Side-chain swaps in a minibinder against ribosomal protein bS6

The starting design is a helical minibinder of 65 residues that lays its first two helices across the strands and a neighbouring loop of bS6, a protein of the bacterial small ribosomal subunit.

Target sequence: MNCYETLFILKPTLTEEETAKQVELVKASVEQEGGEIAAIDTMGMRKLAYEIDGNARGYYTVIYHKSPAASIDEIERRLRYNEDALKFFTIKYSNKSEIAQFDKSVAACSAPKEEEPKQEATSSEEA

Starting design: QSFFEIFDEEDQKIIRILLRAVIQKGSPEDYEWLVDYMKTRSGEPEEEVKRAAEKMIAYYKALLQ

Computed backbone of the complex, before any changes:
Amino acid sequence: MNCYETLFILKPTLTEEETAKQVELVKASVEQEGGEIAAIDTMGMRKLAYEIDGNARGYYTVIYHKSPAASIDEIERRLRYNEDALKFFTIKYSNKSEIAQFDKSVAACSAPKEEEPKQEATSSEEA
Amino acid sequence: QSFFEIFDEEDQKIIRILLRAVIQKGSPEDYEWLVDYMKTRSGEPEEEVKRAAEKMIAYYKALLQ
């Protein structure tokens, strides 16, 4: 089991429900290949480095996971063939210093948020 | 380092992911995406962005050893 971080970017034309389903598909891919989800960071709609399939923006999500090394090729293969995924990157955390950083990043994803009572994160018009 | 600080915190997170991807894979496509990502946000000429990216790559390689 190694510590990994997978960034994937979804089409901006997906609805909130479709976006959530796509994130669940990536999560399921990790779990089906023997991995464990450590954290998920939904960073939201952001500009792309350059236009992909006519899109200038995308929905960025990071999954921190602990997975067998052999699982990574299949997880990325599913992303590569996913028509709603515009781009993805997976990085590995290998030594003690990197694993400490991974744990810190995982903890930061669970940082306090006002939205605990409203998990759907509907814009409540509060700043 | 100082070039890195011109980006906001959210962009810094993404740039760190991209830097590590380039270091671990070394694919020209990933490097191009990193450079274009930084160029779009900084507004700097491509030559300056590439120079900064190479410095950051070297810094992260040393840090991760």

On helix 1, Ile14, Ile17 and Leu18 rest on the target's strands, while Glu10 and Asp11 pair with target Arg46. Helix 2 sets Trp33 and Tyr37 where the strands meet the loop around target Ala49, and helix 3 reaches target Glu98 through Leu64. All structures and binding effects here are computed, and none has been tested by experiment.

Trial 1. After Ile14Leu/Thr40Ile, the binder is predicted to bind far more loosely than the starting design, which remains the current lead. Ile14 lies against target Met43, Arg46 and Tyr60, and Thr40 hydrogen-bonds to the backbone of target Ala49. The variant has no reliable placement on the target. Leucine branches differently and isoleucine lacks threonine's hydroxyl, so either swap could be responsible.

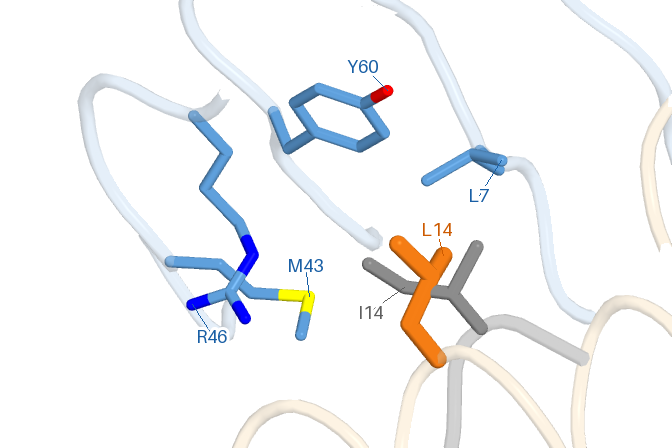
Ile14Leu beside target Leu7, Met43, Arg46 and Tyr60, with the old side chain gray, the new one orange and target residues blue. In every panel, a dashed line is a polar contact in that particular model; a bond that most other predictions lack is treated as absent in the text.

Trial 2. As modelled, the Lys13Arg/Arg41Lys variant may well bind much less tightly than the current lead. Lys13 leans on target Met43, and Arg41 hydrogen-bonds to the backbone of target Lys47. Both swaps conserve charge, which suggests that shape or hydrogen-bond geometry matters, but there is no dependable complex in which to check.

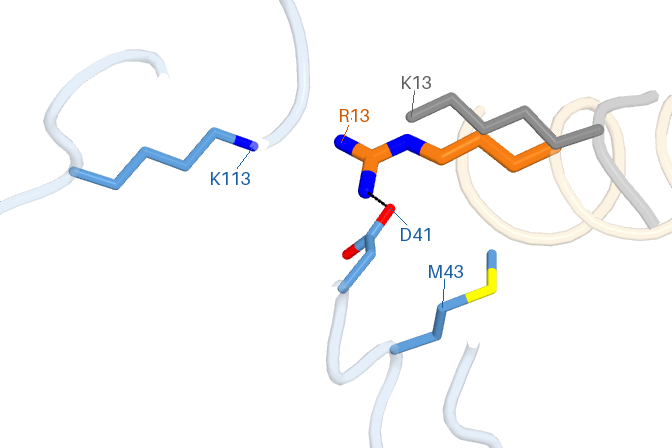
Lys13Arg with target Asp41, Met43 and Lys113.

Trial 3. The Asp36Glu/Arg41Gln substitution enhances predicted affinity, and both swaps are carried forward. Glu36 sits against target Ala49 and Tyr50 as the aspartate did. Gln41 keeps the hydrogen bond to the backbone of target Lys47 without holding a positive charge near target Arg46. Relief of that repulsion is a plausible reason, although the swaps are not tested separately. Binder Asp30 also eases away from target Phe89.

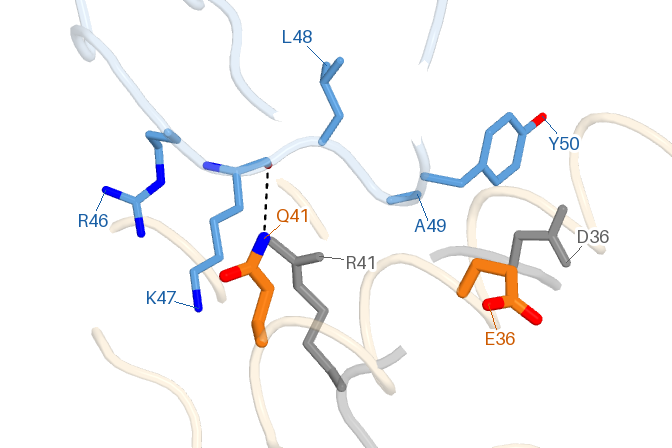
Arg41Gln and Asp36Glu along the target stretch from Arg46 to Tyr50.

Trial 4. Think of Asp11His/Tyr59Gln as a downgrade to predicted binding. His11 still hydrogen-bonds to target Arg46, but a mostly neutral imidazole gives up the aspartate's salt bridge. Binder position 59, on helix 3, makes no persistent target contact with either side chain, so any contribution from it is presumably indirect.

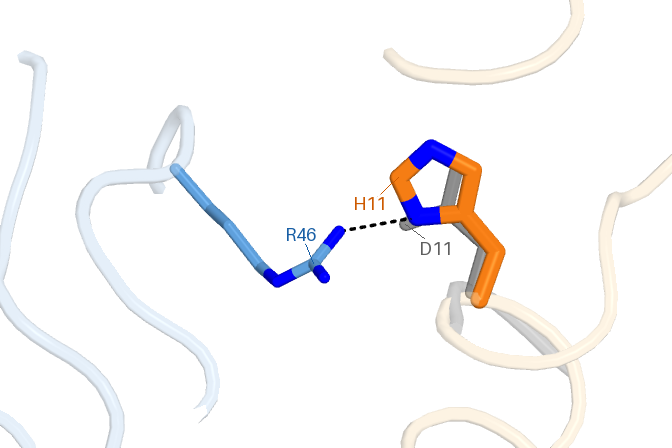
Asp11His next to target Arg46.

Trial 5. The binder with Ile17Glu/Arg20Glu is predicted to underperform the current lead badly. Ile17 touches target Glu5 and Leu7, while Arg20 lies over target Ile91 and Tyr93 and pairs with target Glu98. The variant cannot be placed with confidence. Each new carboxylate would probably land on a largely nonpolar patch with an acidic neighbour.

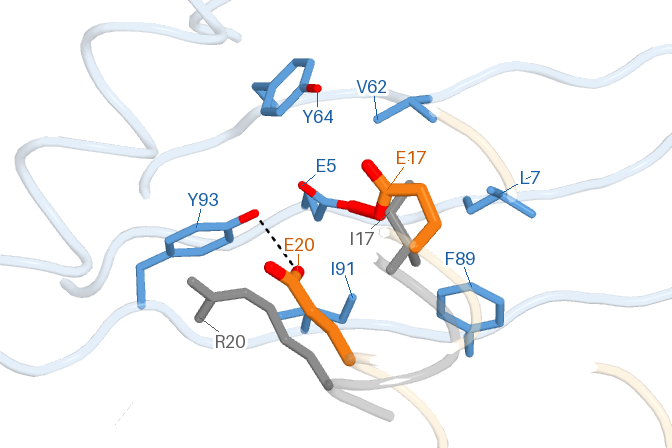
Ile17Glu and Arg20Glu with target residues including Glu5, Leu7, Ile91 and Tyr93.

Trial 6. Ile14Val/Leu64Phe probably leaves the modelled binder holding on about as tightly, and the swaps are not kept. Valine retains isoleucine's beta branch and its contacts with target Met43 and Tyr60. Phe64 meets target Glu98 as leucine did, and its backbone gains a hydrogen bond to target Asn95. Both seem tolerated, though opposing effects could cancel.

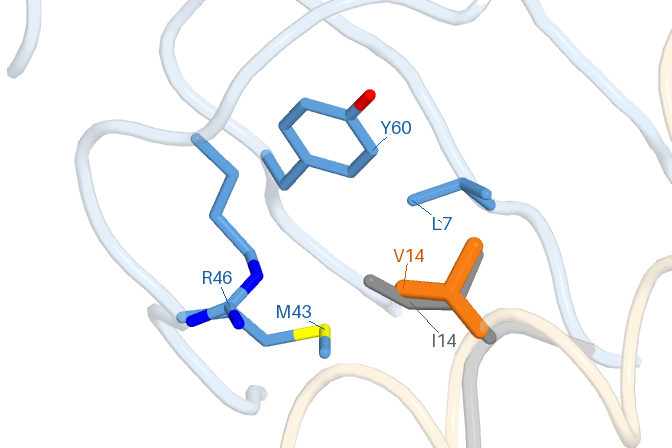
Ile14Val among target Leu7, Met43, Arg46 and Tyr60.

Trial 7. After Tyr37Val, the binder is expected to bind much more loosely. The tyrosine on helix 2 spans target Ala49 in the loop and Tyr60 on a strand. Valine is probably too short to bridge them, and it is also a poor helix former. No trustworthy bound structure emerges to tell these explanations apart.

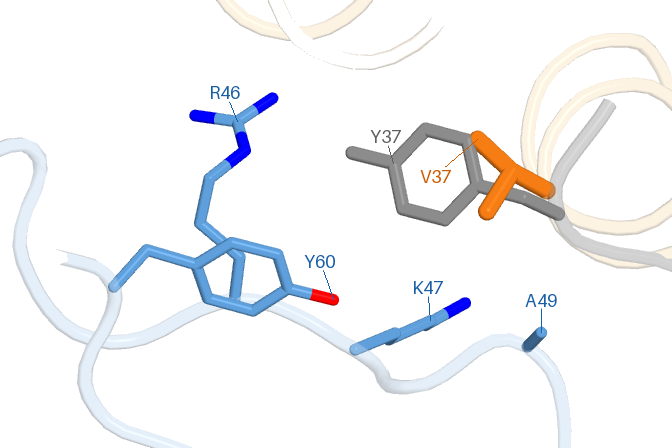
Tyr37Val laid onto the earlier design's pose, near target Arg46, Lys47, Ala49 and Tyr60.

Trial 8. The Arg20Phe/Trp33Phe variant may well bind less tightly than the current lead, by prediction. Phe33 keeps target Ala49, Tyr50, Lys87 and Phe89 but misses Ile9 and Leu48, which the larger indole reached. Phe20 stays on target Ile91 and Tyr93 without the salt bridge to Glu98. Binder Arg16 picks up target Glu5 and Tyr93, and binder Asp30 returns to target Phe89, apparently without offsetting the losses.

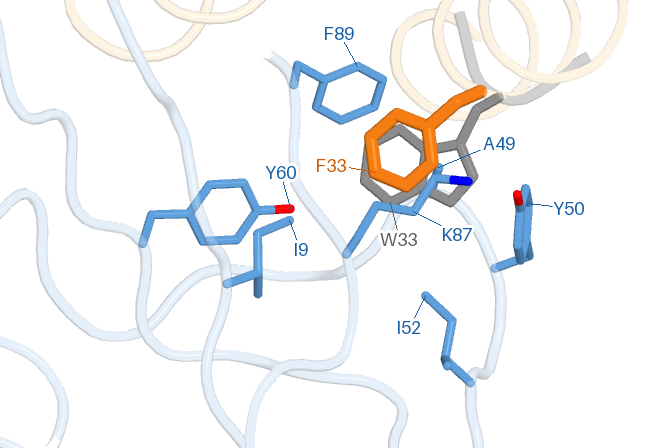
Trp33Phe among target residues including Ile9, Ala49, Tyr50, Lys87 and Phe89.

Trial 9. The Asp11Trp/Tyr37Leu substitution reduces computed affinity. Trp11 lies against target Arg46 and Tyr60 in place of a salt bridge, and Leu37 reaches target Ala49 but no longer Tyr60. Elsewhere, salt bridges to target Glu98 and Lys87 disappear while one to Glu76 forms. Losing either the charge or the ring could explain the result.

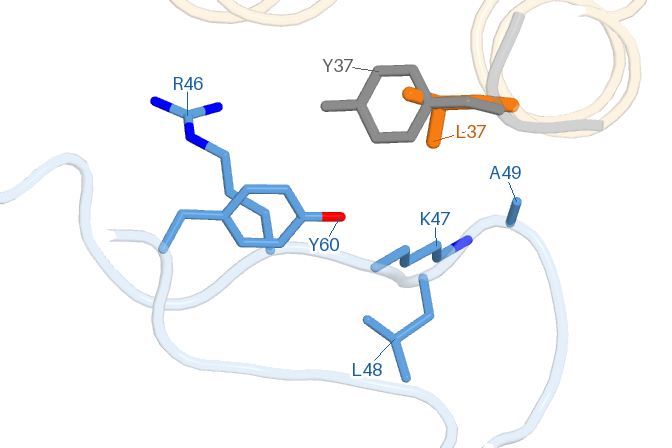
Tyr37Leu beside target Tyr60 and the stretch from Arg46 to Ala49.

Trial 10. The binder with Ile17Gln/Asp30Val falls far short of the current lead in predicted binding, and its position on the target is uncertain. Asp30 only grazes target Phe89, whereas Ile17 sits on the strands at target Glu5 and Leu7. As in trial 5, a polar group at binder position 17 is the natural suspect, but neither trial isolates it.

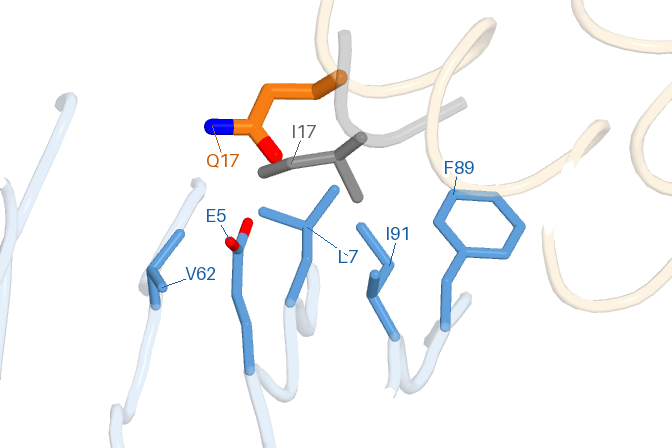
Ile17Gln facing target Glu5, Leu7, Val62, Phe89 and Ile91.

Trial 11. Arg20Ile probably leaves the binder binding far more tightly, as computed, and this variant becomes the current lead. Ile20 keeps target Ile91 and Tyr93 and gives up the salt bridge to Glu98. Binder Arg16 now pairs with target Glu5 and hydrogen-bonds to Tyr93, while binder Ile17 shifts from target Glu5 to Val62. A compact hydrophobe seems to suit this patch and let its neighbours find better partners. The same Arg16 contacts appear in trial 8, so they do not guarantee a gain.

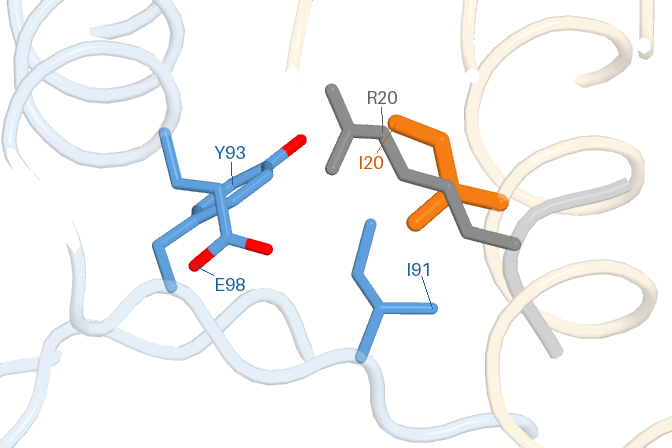
Arg20Ile with target Ile91, Tyr93 and Glu98.

Trial 12. Think of Leu63Asp as a large downgrade to modelled binding. Leu63, near the end of helix 3, only brushes target Ser97 and Gln101, and Asp63 is just as lightly engaged with target Asn95 and Ser97. These contacts do not explain the drop. Aspartate may weaken the helix or be repelled by target Glu98.

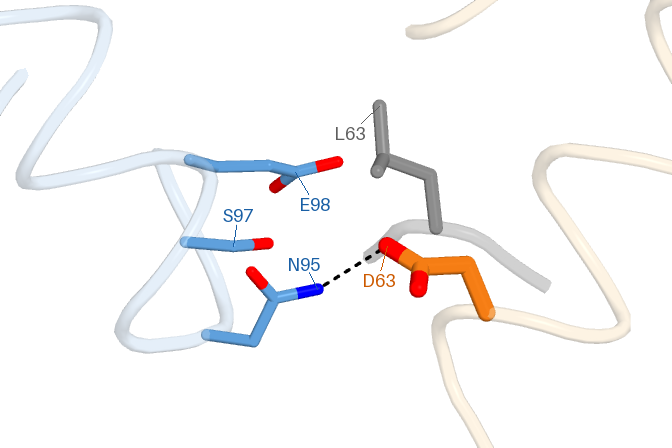
Leu63Asp near target Asn95, Ser97 and Glu98, with the old binder laid onto the new pose.

Trial 13. After Phe4Met/Tyr37Phe, the binder is predicted to bind tighter, and both swaps join the current lead. Phe37 spans target Ala49 and Tyr60 just as tyrosine did, so the hydroxyl looks dispensable. Binder position 4, in the opening loop, has no lasting target contact before or after. With the contacts unchanged, the gain cannot be assigned to either swap.

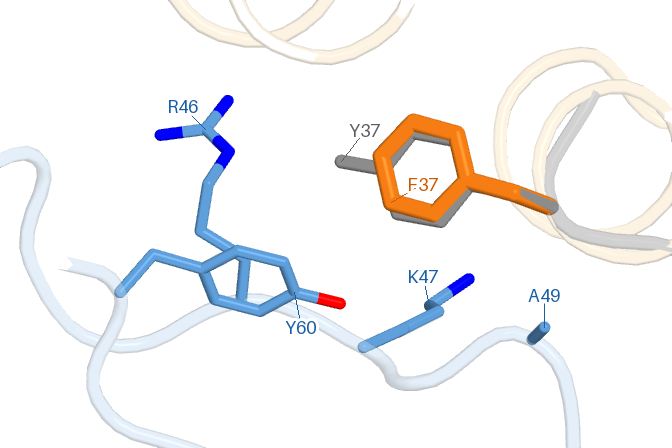
Tyr37Phe beside target Arg46, Lys47, Ala49 and Tyr60.

Trial 14. The modelled Trp33Pro/Thr40Trp variant may well bind far less tightly than the current lead, and it settles into no convincing complex. Trp33 covers target Ile9, Ala49, Tyr50, Tyr60, Lys87 and Phe89. Proline removes that broad surface and probably distorts helix 2. Trp40, meanwhile, puts a bulky ring where threonine hydrogen-bonded to the backbone of target Ala49.

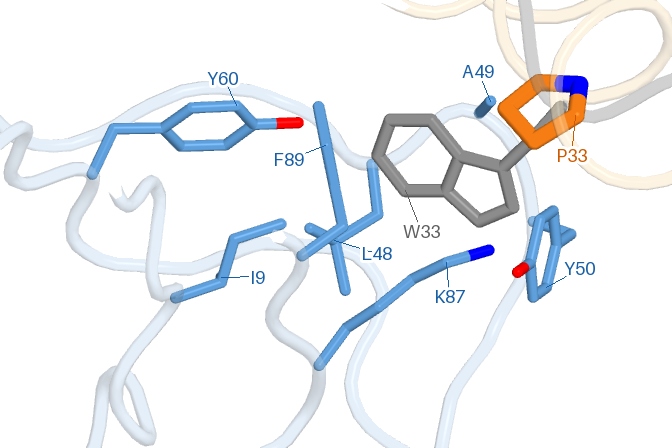
Trp33Pro among target residues including Ile9, Tyr50, Tyr60, Lys87 and Phe89.

Trial 15. The Glu10Ile/Ile20Glu substitution sharply reduces predicted affinity. Ile10 keeps target Met43 and Arg46 and removes a negative charge near target Asp41, which looks harmless. Glu20 holds target Ile91 but loses Tyr93 and brings its carboxylate close to target Glu98, while binder Ile17 slips from target Val62 back to Glu5. The acid at position 20 is the likelier cause, in keeping with trial 5.

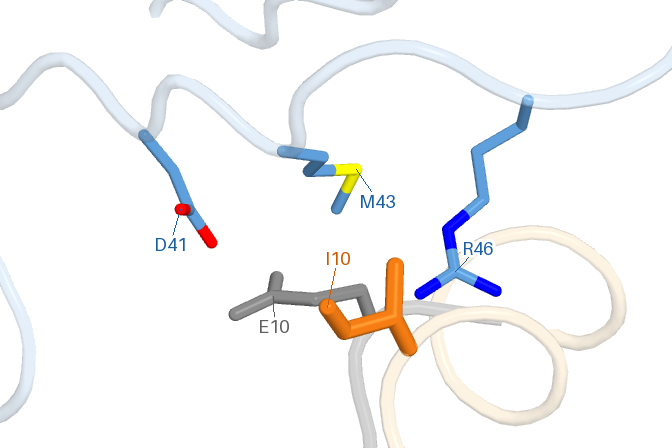
Glu10Ile with target Asp41, Met43 and Arg46.

Trial 16. Ile14Phe amounts to a major downgrade in computed binding. The ring keeps target Tyr60 but leaves Met43 for Leu7 and Phe89. Binder Lys13 also loses target Met43, and both Phe37 and Thr40 on helix 2 let go of target Ala49. The extra bulk seems to find new contacts at the price of unseating its neighbours.

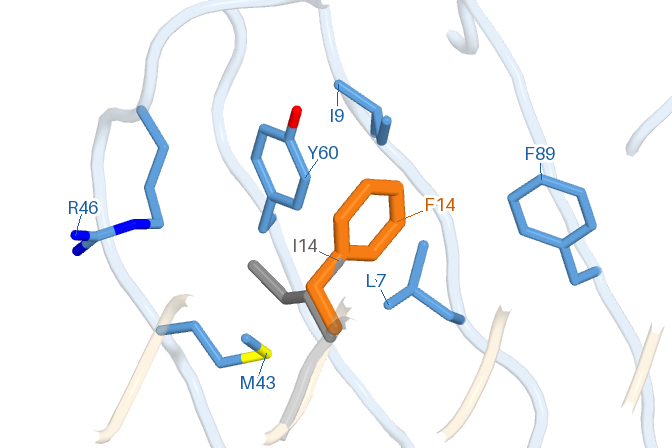
Ile14Phe among target Leu7, Ile9, Met43, Arg46, Tyr60 and Phe89.

Trial 17. The binder with Leu63Glu/Leu64Ala is expected to underperform the current lead by a wide margin. Leu64 rests on target Glu98 and Gln101, with its backbone hydrogen-bonded to target Asn95, and Leu63 skims the same target helix. Neither replacement holds a stable contact, and binder Ile20 loses target Tyr93. The tip of helix 3 appears to disengage, through the smaller side chain, the added charge or both.

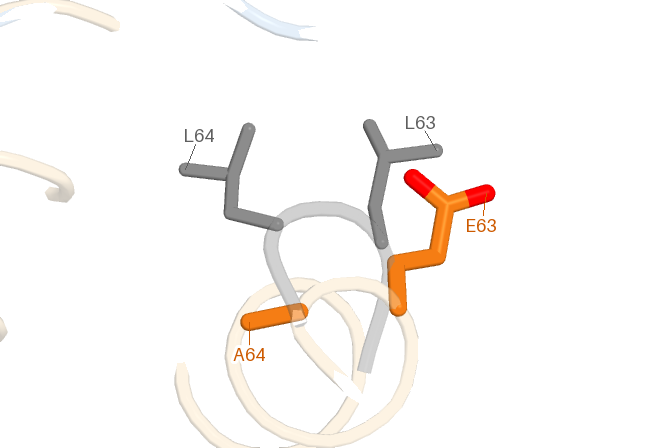
Leu64Ala and Leu63Glu, with the old binder laid onto the new pose and no target residue close enough to draw.

The best design overall comes from trial 13. It carries Phe4Met/Arg20Ile/Asp36Glu/Tyr37Phe/Arg41Gln and is predicted to bind far better than the starting design, with a confidently modelled interface.

Final design: QSFMEIFDEEDQKIIRILLIAVIQKGSPEDYEWLVEFMKTQSGEPEEEVKRAAEKMIAYYKALLQ

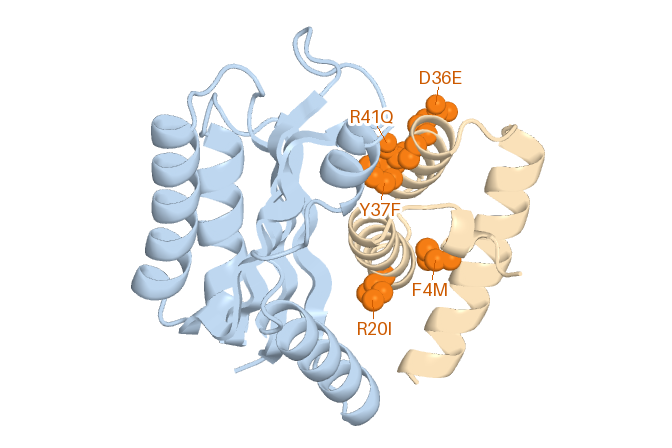
The whole final complex, with the target pale blue, the binder pale orange and side chains that differ from the start as orange spheres.

The predictions favor compact hydrophobes where helix 1 crosses the target's strands: isoleucine or perhaps valine at binder position 14, and isoleucine at 17 and 20. The case for Ile20, over target Ile91 and Tyr93, is the clearest because that swap is tested alone. On helix 2 they favor aromatic rings that join the target's loop to its strands, with tryptophan at 33 and phenylalanine or tyrosine at 37.

Around this core, the favored binder has Asp11 facing target Arg46, Arg16 facing target Glu5, and neutral Thr40 and Gln41 hydrogen-bonding to the target backbone. It also keeps Leu63 and Leu64 at the tip of helix 3. Single swaps argue against a bulky ring at binder position 14, valine at 37 and aspartate at 63. Paired swaps suggest, less directly, avoiding polar side chains at 17, an acid at 20 and a smaller residue at 33.